# Edits to a nanobody against a BrnT family toxin

The target was a BrnT family toxin from unclassified Demerecviridae.

Target sequence: MTEARLLANGDIELGQYCLSPHALQRFVERTGQPLEEIFDAIQDAHVDWDYPVKGEADHYAIRSGQMVFICKCVGAMHHIKTAVIAKAKKRRKKA

Starting nanobody (the binder), numbered sequentially: DVQLQASGGGSVQAGGSLRLSCVASQNISSFFGMGWYRQVPGSQRERVALIMQDISLYAGSVEGRFTISRDNAKNSIYLQMNNLKPEDSAVYYCRADDSNGYWGQGTQVTVSS

Predicted starting complex, target first:
Amino acid sequence: MTEARLLANGDIELGQYCLSPHALQRFVERTGQPLEEIFDAIQDAHVDWDYPVKGEADHYAIRSGQMVFICKCVGAMHHIKTAVIAKAKKRRKKA
Amino acid sequence: DVQLQASGGGSVQAGGSLRLSCVASQNISSFFGMGWYRQVPGSQRERVALIMQDISLYAGSVEGRFTISRDNAKNSIYLQMNNLKPEDSAVYYCRADDSNGYWGQGTQVTVSS
């Protein structure tokens, strides 16, 4: 398990990612998952180029199973902004 | 409203230990997180420890030396502070994570070199 750490501003650092405690509370509420599972999902996640991320060049999605996290890259640090339980991936429209 | 009583502060020499306690008036299992903050005069409060569910997190400056714990049966959280340094001198506060957040009473920790 990767050790998470508090930053001076009160946010949580988890590897190359950071997020607020309030965001984590929302993630627990929205996903119904224990906090440890959310941390594990972030650590195991991979970029999901197929997940739609509207309108933001510096935003992208990472996924671990059904958990999808929308991130914003600021320098070397990746800020996790929101999490969702992903519905089934969209059907391939062009195969 | 949540009532919080912080205690356990005092004066110690560098390398010493203290254990802070924070007793809540409500069942603490209803809060997502609880934590300890500290403030040096003229500075903003900084979060030094946070416990959410079964996960404990620390500021880098105290990691390996401080341990936060929760005892739901006693409606309390604790901060065990080991290998104290003069830069740990501050007023320590506890806080419950709710919509109307109430700061715990501060308790002074003074570490002499």

All structures and effects on binding were computed, and none was tested experimentally.

Trial 1. The binder edits were leucine 50 to aspartate, leucine 57 to alanine, tyrosine 58 to leucine and aspartate 97 to glutamate. Leu50 had rested against target Leu6 and Pro21, and Leu57 against target Ala4, Leu6 and Ile12. Tyr58 had shared a backbone hydrogen bond with target Leu6, while Asp97 had grazed target Gln25. Together, the edits made for a worse predicted binder. No reliable complex emerged, possibly because two leucines no longer covered the nonpolar surface around target Leu6.

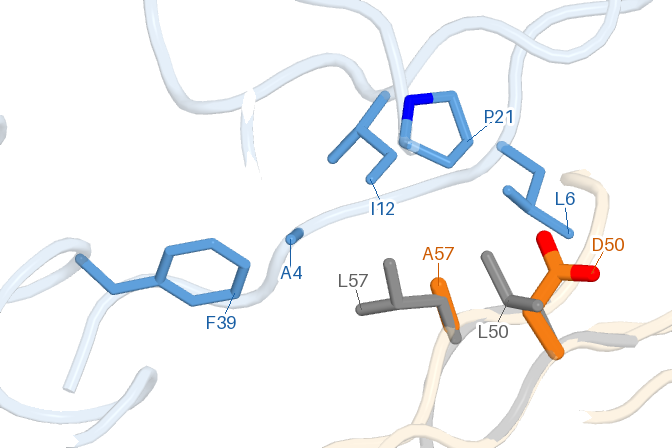
Leucine 57 to alanine and leucine 50 to aspartate are overlaid on the earlier pose, with old side chains gray, new ones orange and target residues, including Leu6 and Pro21, blue. Each close-up shows one of several predicted models, with close polar atoms joined by dashes; the text counts only contacts that most of the models share.

Trial 2. Binder phenylalanine 32 was changed to methionine and aspartate 97 to lysine. Phe32 had contacted the target's helical residues Leu24, Gln25, Val28 and Leu35, and Asp97 had brushed target Gln25. The pair was expected to lower affinity. The binder's placement became uncertain, and either the lost ring or the reversed charge could have been responsible.

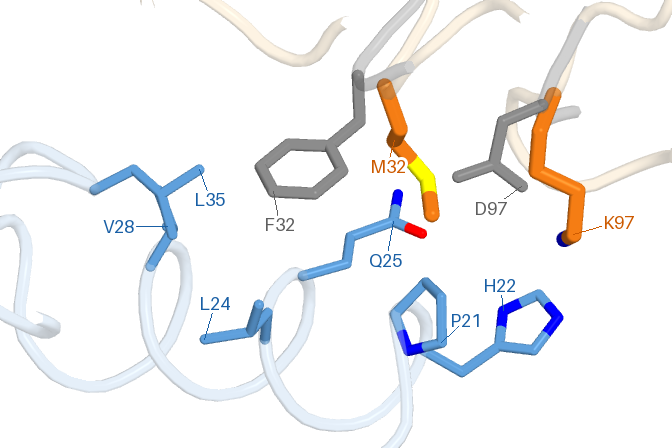
Phenylalanine 32 to methionine and aspartate 97 to lysine are overlaid on the earlier pose near target Gln25 and Val28.

Trial 3. The same binder positions, both beside target Gln25, were edited again: phenylalanine 32 to isoleucine and aspartate 97 to glutamate. This weakened predicted binding. New contacts could not be assigned. Since the charge was preserved, a poor fit of branched isoleucine in place of a flat ring was plausible, though not isolated.

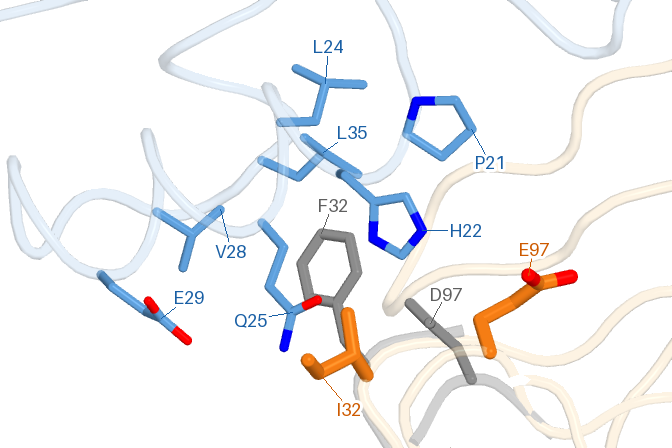
Phenylalanine 32 to isoleucine and aspartate 97 to glutamate are overlaid on the earlier pose near target Gln25 and Glu29.

Trial 4. Binder leucine 57, which lay against target Ala4, Leu6 and Ile12, was changed to threonine. The variant's affinity was estimated to be lower than that of the best design so far, still the starting nanobody. It had no dependable pose. Smaller, partly polar threonine probably covered this hydrophobic patch less well.

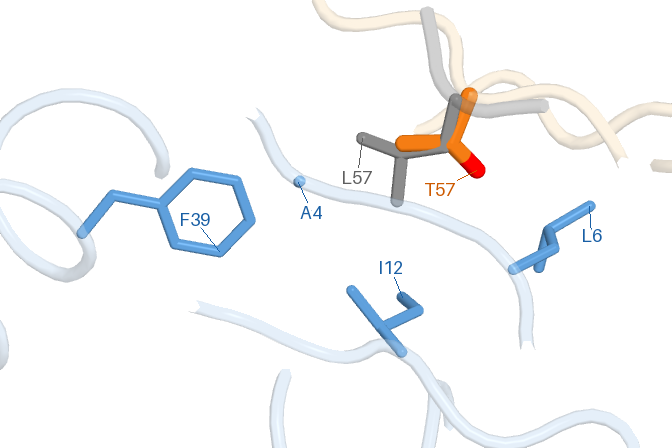
Leucine 57 to threonine is shown with target Ala4, Leu6 and Ile12.

Trial 5. On the same patch, binder leucine 57 was changed to phenylalanine. Predicted affinity showed little departure from the best design so far, and the edit was not kept. Phe57 retained leucine's partners and reached target Phe39, while binder Met52 lost contact with target Ile12. The gain and loss may have offset each other.

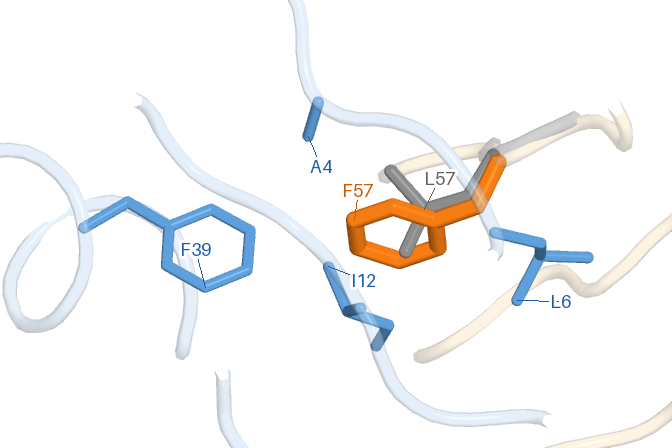
Leucine 57 to phenylalanine is shown with target Leu6, Ile12 and Phe39.

Trial 6. Binder alanine 59, in light contact with target Arg5 and Leu6, was changed to leucine. Swapped into the best design so far, the edit boosted predicted binding and was carried forward. Leu59 only skimmed target Leu6, Leu7 and Ala8. Extra nonpolar surface may have helped, but such faint contacts did not clearly explain the gain.

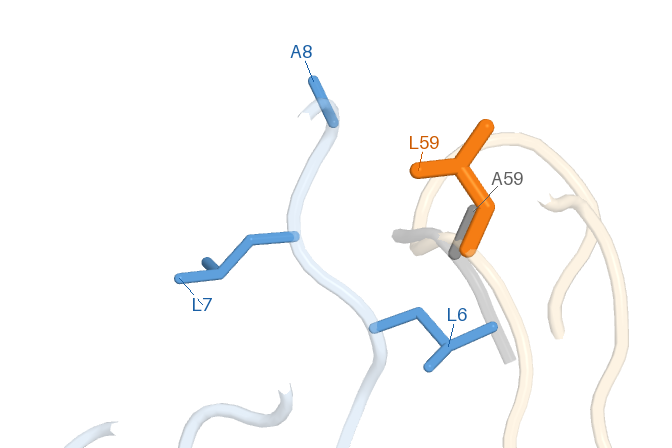
Alanine 59 to leucine is shown with target Leu6, Leu7 and Ala8.

Trial 7. Binder tyrosine 58, backbone-bonded to target Leu6, was changed to isoleucine, and leucine 59, loosely against target Leu6 to Ala8, to methionine. These edits made for a much worse predicted binder. Met59 settled against target Ala8, but Ile58 only grazed target Leu6. Loss of the backbone hydrogen bond to that strand probably contributed.

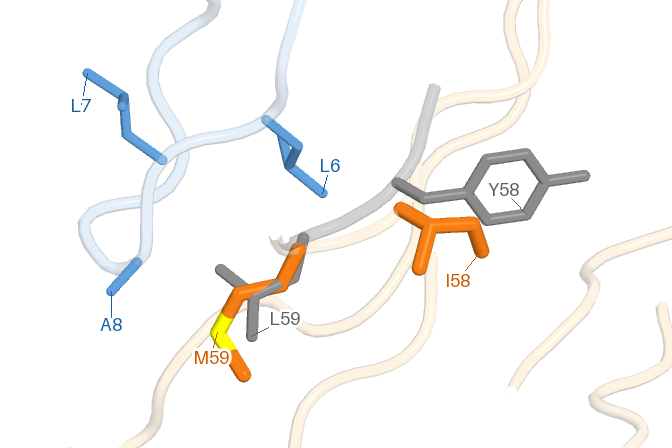
Leucine 59 to methionine and tyrosine 58 to isoleucine are shown with target Leu6 and Ala8.

Trial 8. The binder edits were phenylalanine 32 to tyrosine, leucine 57 to tyrosine, tyrosine 58 to phenylalanine and aspartate 97 to asparagine. Phe32 had met the target's helices, Leu57 and Tyr58 its Leu6, and Asp97, faintly, its His22. The set was expected to lower affinity sharply. No trustworthy pose resulted. Hydroxyl groups at positions 32 and 57 may have been costly to bury against nonpolar residues.

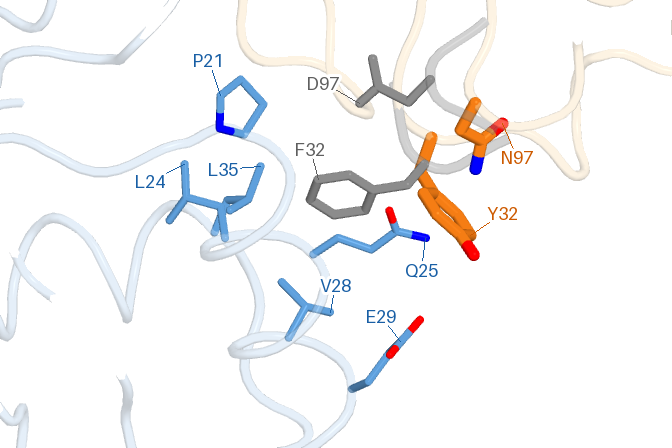
Phenylalanine 32 to tyrosine and aspartate 97 to asparagine are overlaid on the earlier pose near target Leu24 and Gln25.

Trial 9. Binder phenylalanine 32, on the target's helices, was changed to leucine, and leucine 59, beside target Leu6 to Ala8, to isoleucine. The pair greatly weakened predicted binding. The interface was left unresolved. Both replacements were hydrophobic, suggesting that shape mattered at one or both positions.

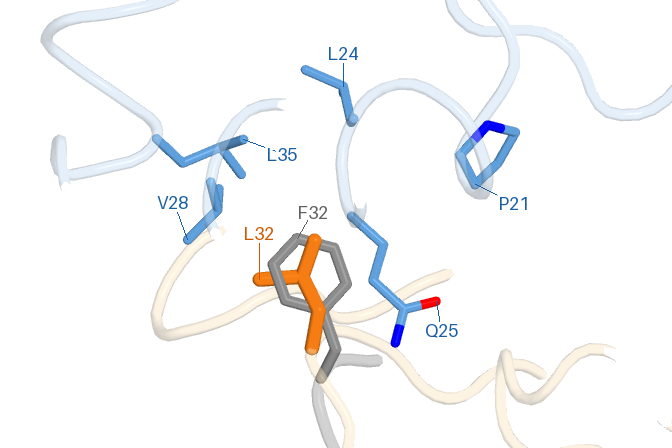
Phenylalanine 32 to leucine is shown with target Leu24, Val28 and Leu35.

Trial 10. Binder leucine 57, covering target Ala4, Leu6 and Ile12, was changed to asparagine. Affinity was estimated to be far below that of the best design so far. The binder could not be placed reliably. Asparagine is near leucine in size, so its polar amide was the likely problem.

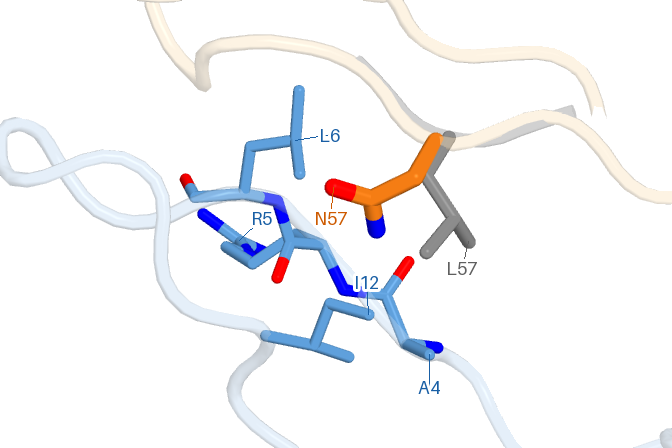
Leucine 57 to asparagine is overlaid on the earlier pose near target Ala4, Leu6 and Ile12.

Trial 11. Binder leucine 57 and tyrosine 58, both engaged with target Leu6, were each changed to arginine. The prediction was a steep decline from the best design so far. No credible arrangement was found. Burying charge on the nonpolar patch would probably have been unfavorable.

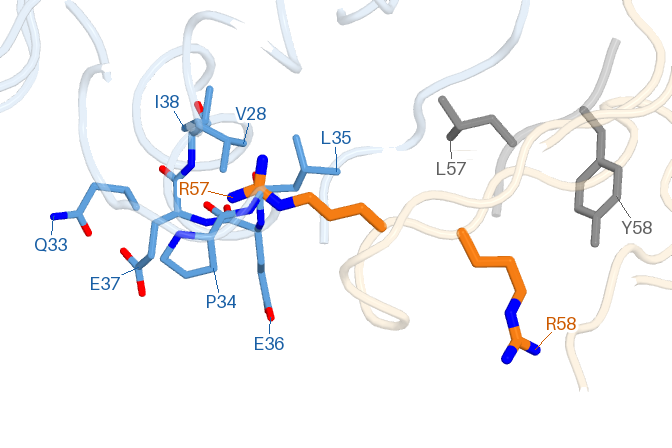
Leucine 57 to arginine and tyrosine 58 to arginine are overlaid on the earlier pose, with target Leu35, Glu36 and Glu37 drawn.

Trial 12. Binder glycine 33, which had no persistent target contact, was changed to serine. Introduced into the best design so far, the edit severely impaired predicted binding. Ser33 also lacked a lasting partner, so the contacts did not explain the result.

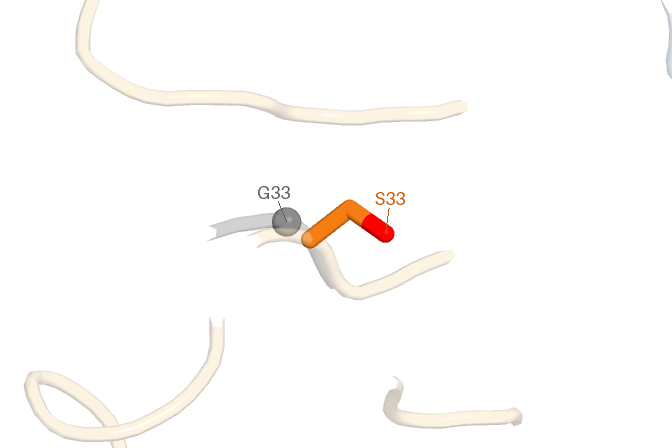
Glycine 33 to serine is shown, with no target residue near enough to draw.

Trial 13. Binder phenylalanine 32, against the target's helices, was changed to valine, and leucine 50, against target Leu6 and Pro21, to glycine. The combination made for a far poorer predicted binder. Its pose was uncertain, plausibly because nonpolar bulk had been removed from two parts of the interface.

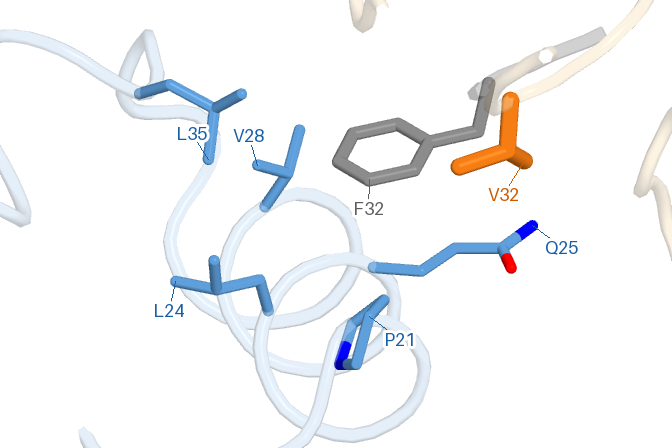
Phenylalanine 32 to valine is overlaid on the earlier pose near target Leu24, Val28 and Leu35.

Trial 14. Binder tyrosine 58, hydrogen-bonded to target Leu6, was changed to tryptophan, and leucine 59, brushing target Leu6 to Ala8, to tyrosine. These edits were expected to reduce affinity substantially. No contacts could be established with confidence. The larger side chains may have crowded the backbone pairing.

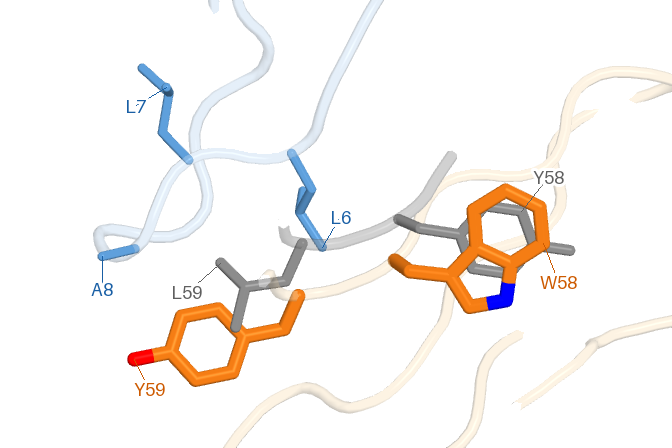
Leucine 59 to tyrosine and tyrosine 58 to tryptophan are shown with target Leu6, Leu7 and Ala8.

Trial 15. The binder edits were serine 29 to aspartate, leucine 57 to isoleucine, tyrosine 58 to isoleucine and aspartate 98 to leucine. Ser29 and Asp98 had lacked stable target contacts, Leu57 had covered the hydrophobic patch, and Tyr58 had bonded to target Leu6. The set strengthened predicted binding and was kept. Ile57 added target Arg5 and Phe39 to leucine's contacts, and Ile58 preserved the backbone bond, unlike in trial 7. Asp29 and Leu98 found no steady partners. Binder Gly60 gained a backbone hydrogen bond to target Leu6, Leu59 closed against that residue, and Arg47 reached target Pro21, although Met52 left target Ile12. Closer pairing along the strand probably helped, but no single edit could be credited.

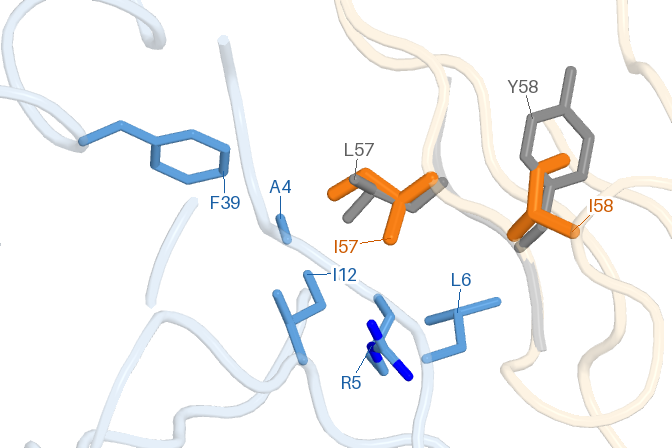
Leucine 57 to isoleucine and tyrosine 58 to isoleucine are shown with target Arg5, Leu6, Ile12 and Phe39.

Trial 16. Binder glycine 33, still without a steady contact, was changed to serine, and serine 99, hydrogen-bonded to target Gln25, to aspartate. Affinity was estimated to exceed that of the best design so far, and both edits were kept. Asp99 retained the hydrogen bond and formed a salt bridge with target Arg26, which may have outweighed repulsion from nearby target Glu29. Binder Met52 and Leu98 gained contact with target Pro21, and Leu98 with target His22, while Phe32 lost target Leu24. Ser33, unfavorable alone in trial 12, again had no stable partner, and its contribution remained unclear.

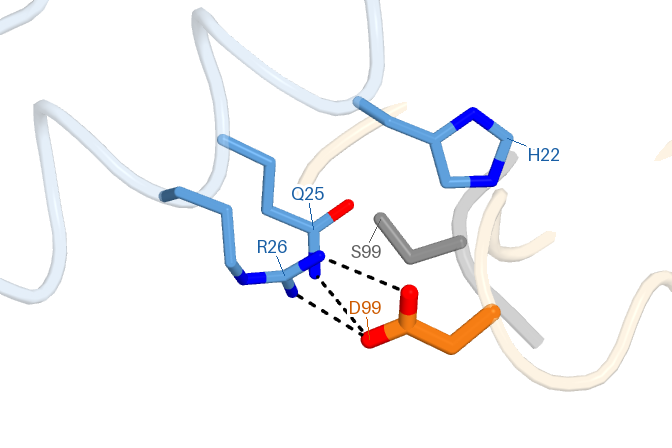
Serine 99 to aspartate is shown with target His22, Gln25 and Arg26.

The best design overall combined the edits from trials 6, 15 and 16. It had a confidently modeled interface and was predicted to bind far better than the starting nanobody.

Final sequence: DVQLQASGGGSVQAGGSLRLSCVASQNIDSFFSMGWYRQVPGSQRERVALIMQDISIILGSVEGRFTISRDNAKNSIYLQMNNLKPEDSAVYYCRADLDNGYWGQGTQVTVSS

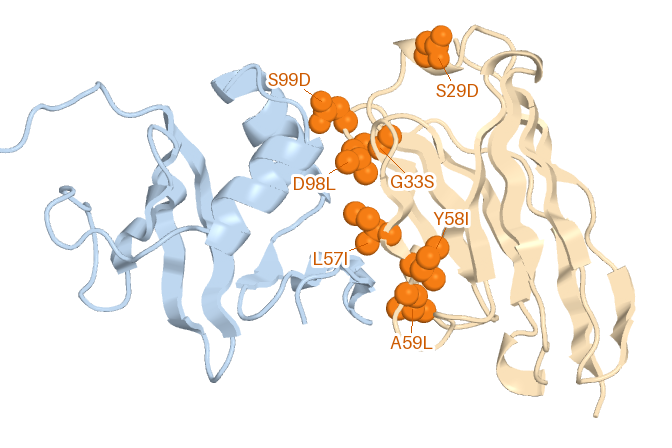
The final complex is shown with the target pale blue, the binder pale orange and side chains differing from the start as orange spheres.

The predictions favored hydrophobic coverage around target Leu6: binder Leu50, leucine at 59, and isoleucine, leucine or phenylalanine at 57. They also favored backbone bonds to that strand from binder positions 58 and 60, with no need for a ring at 58. Against the target's helices, the preferred binder kept Phe32, nonpolar Met52 and Ile55, and hydrogen-bonding Gln53, and added Leu98 and an acidic residue at 99 facing target Arg26. The predictions disfavored polar residues at 57, larger side chains at 58 and 59 together, and Ser33 on its own. Every variant replacing Phe32 or Leu50 was also predicted to bind worse, although neither residue was edited alone.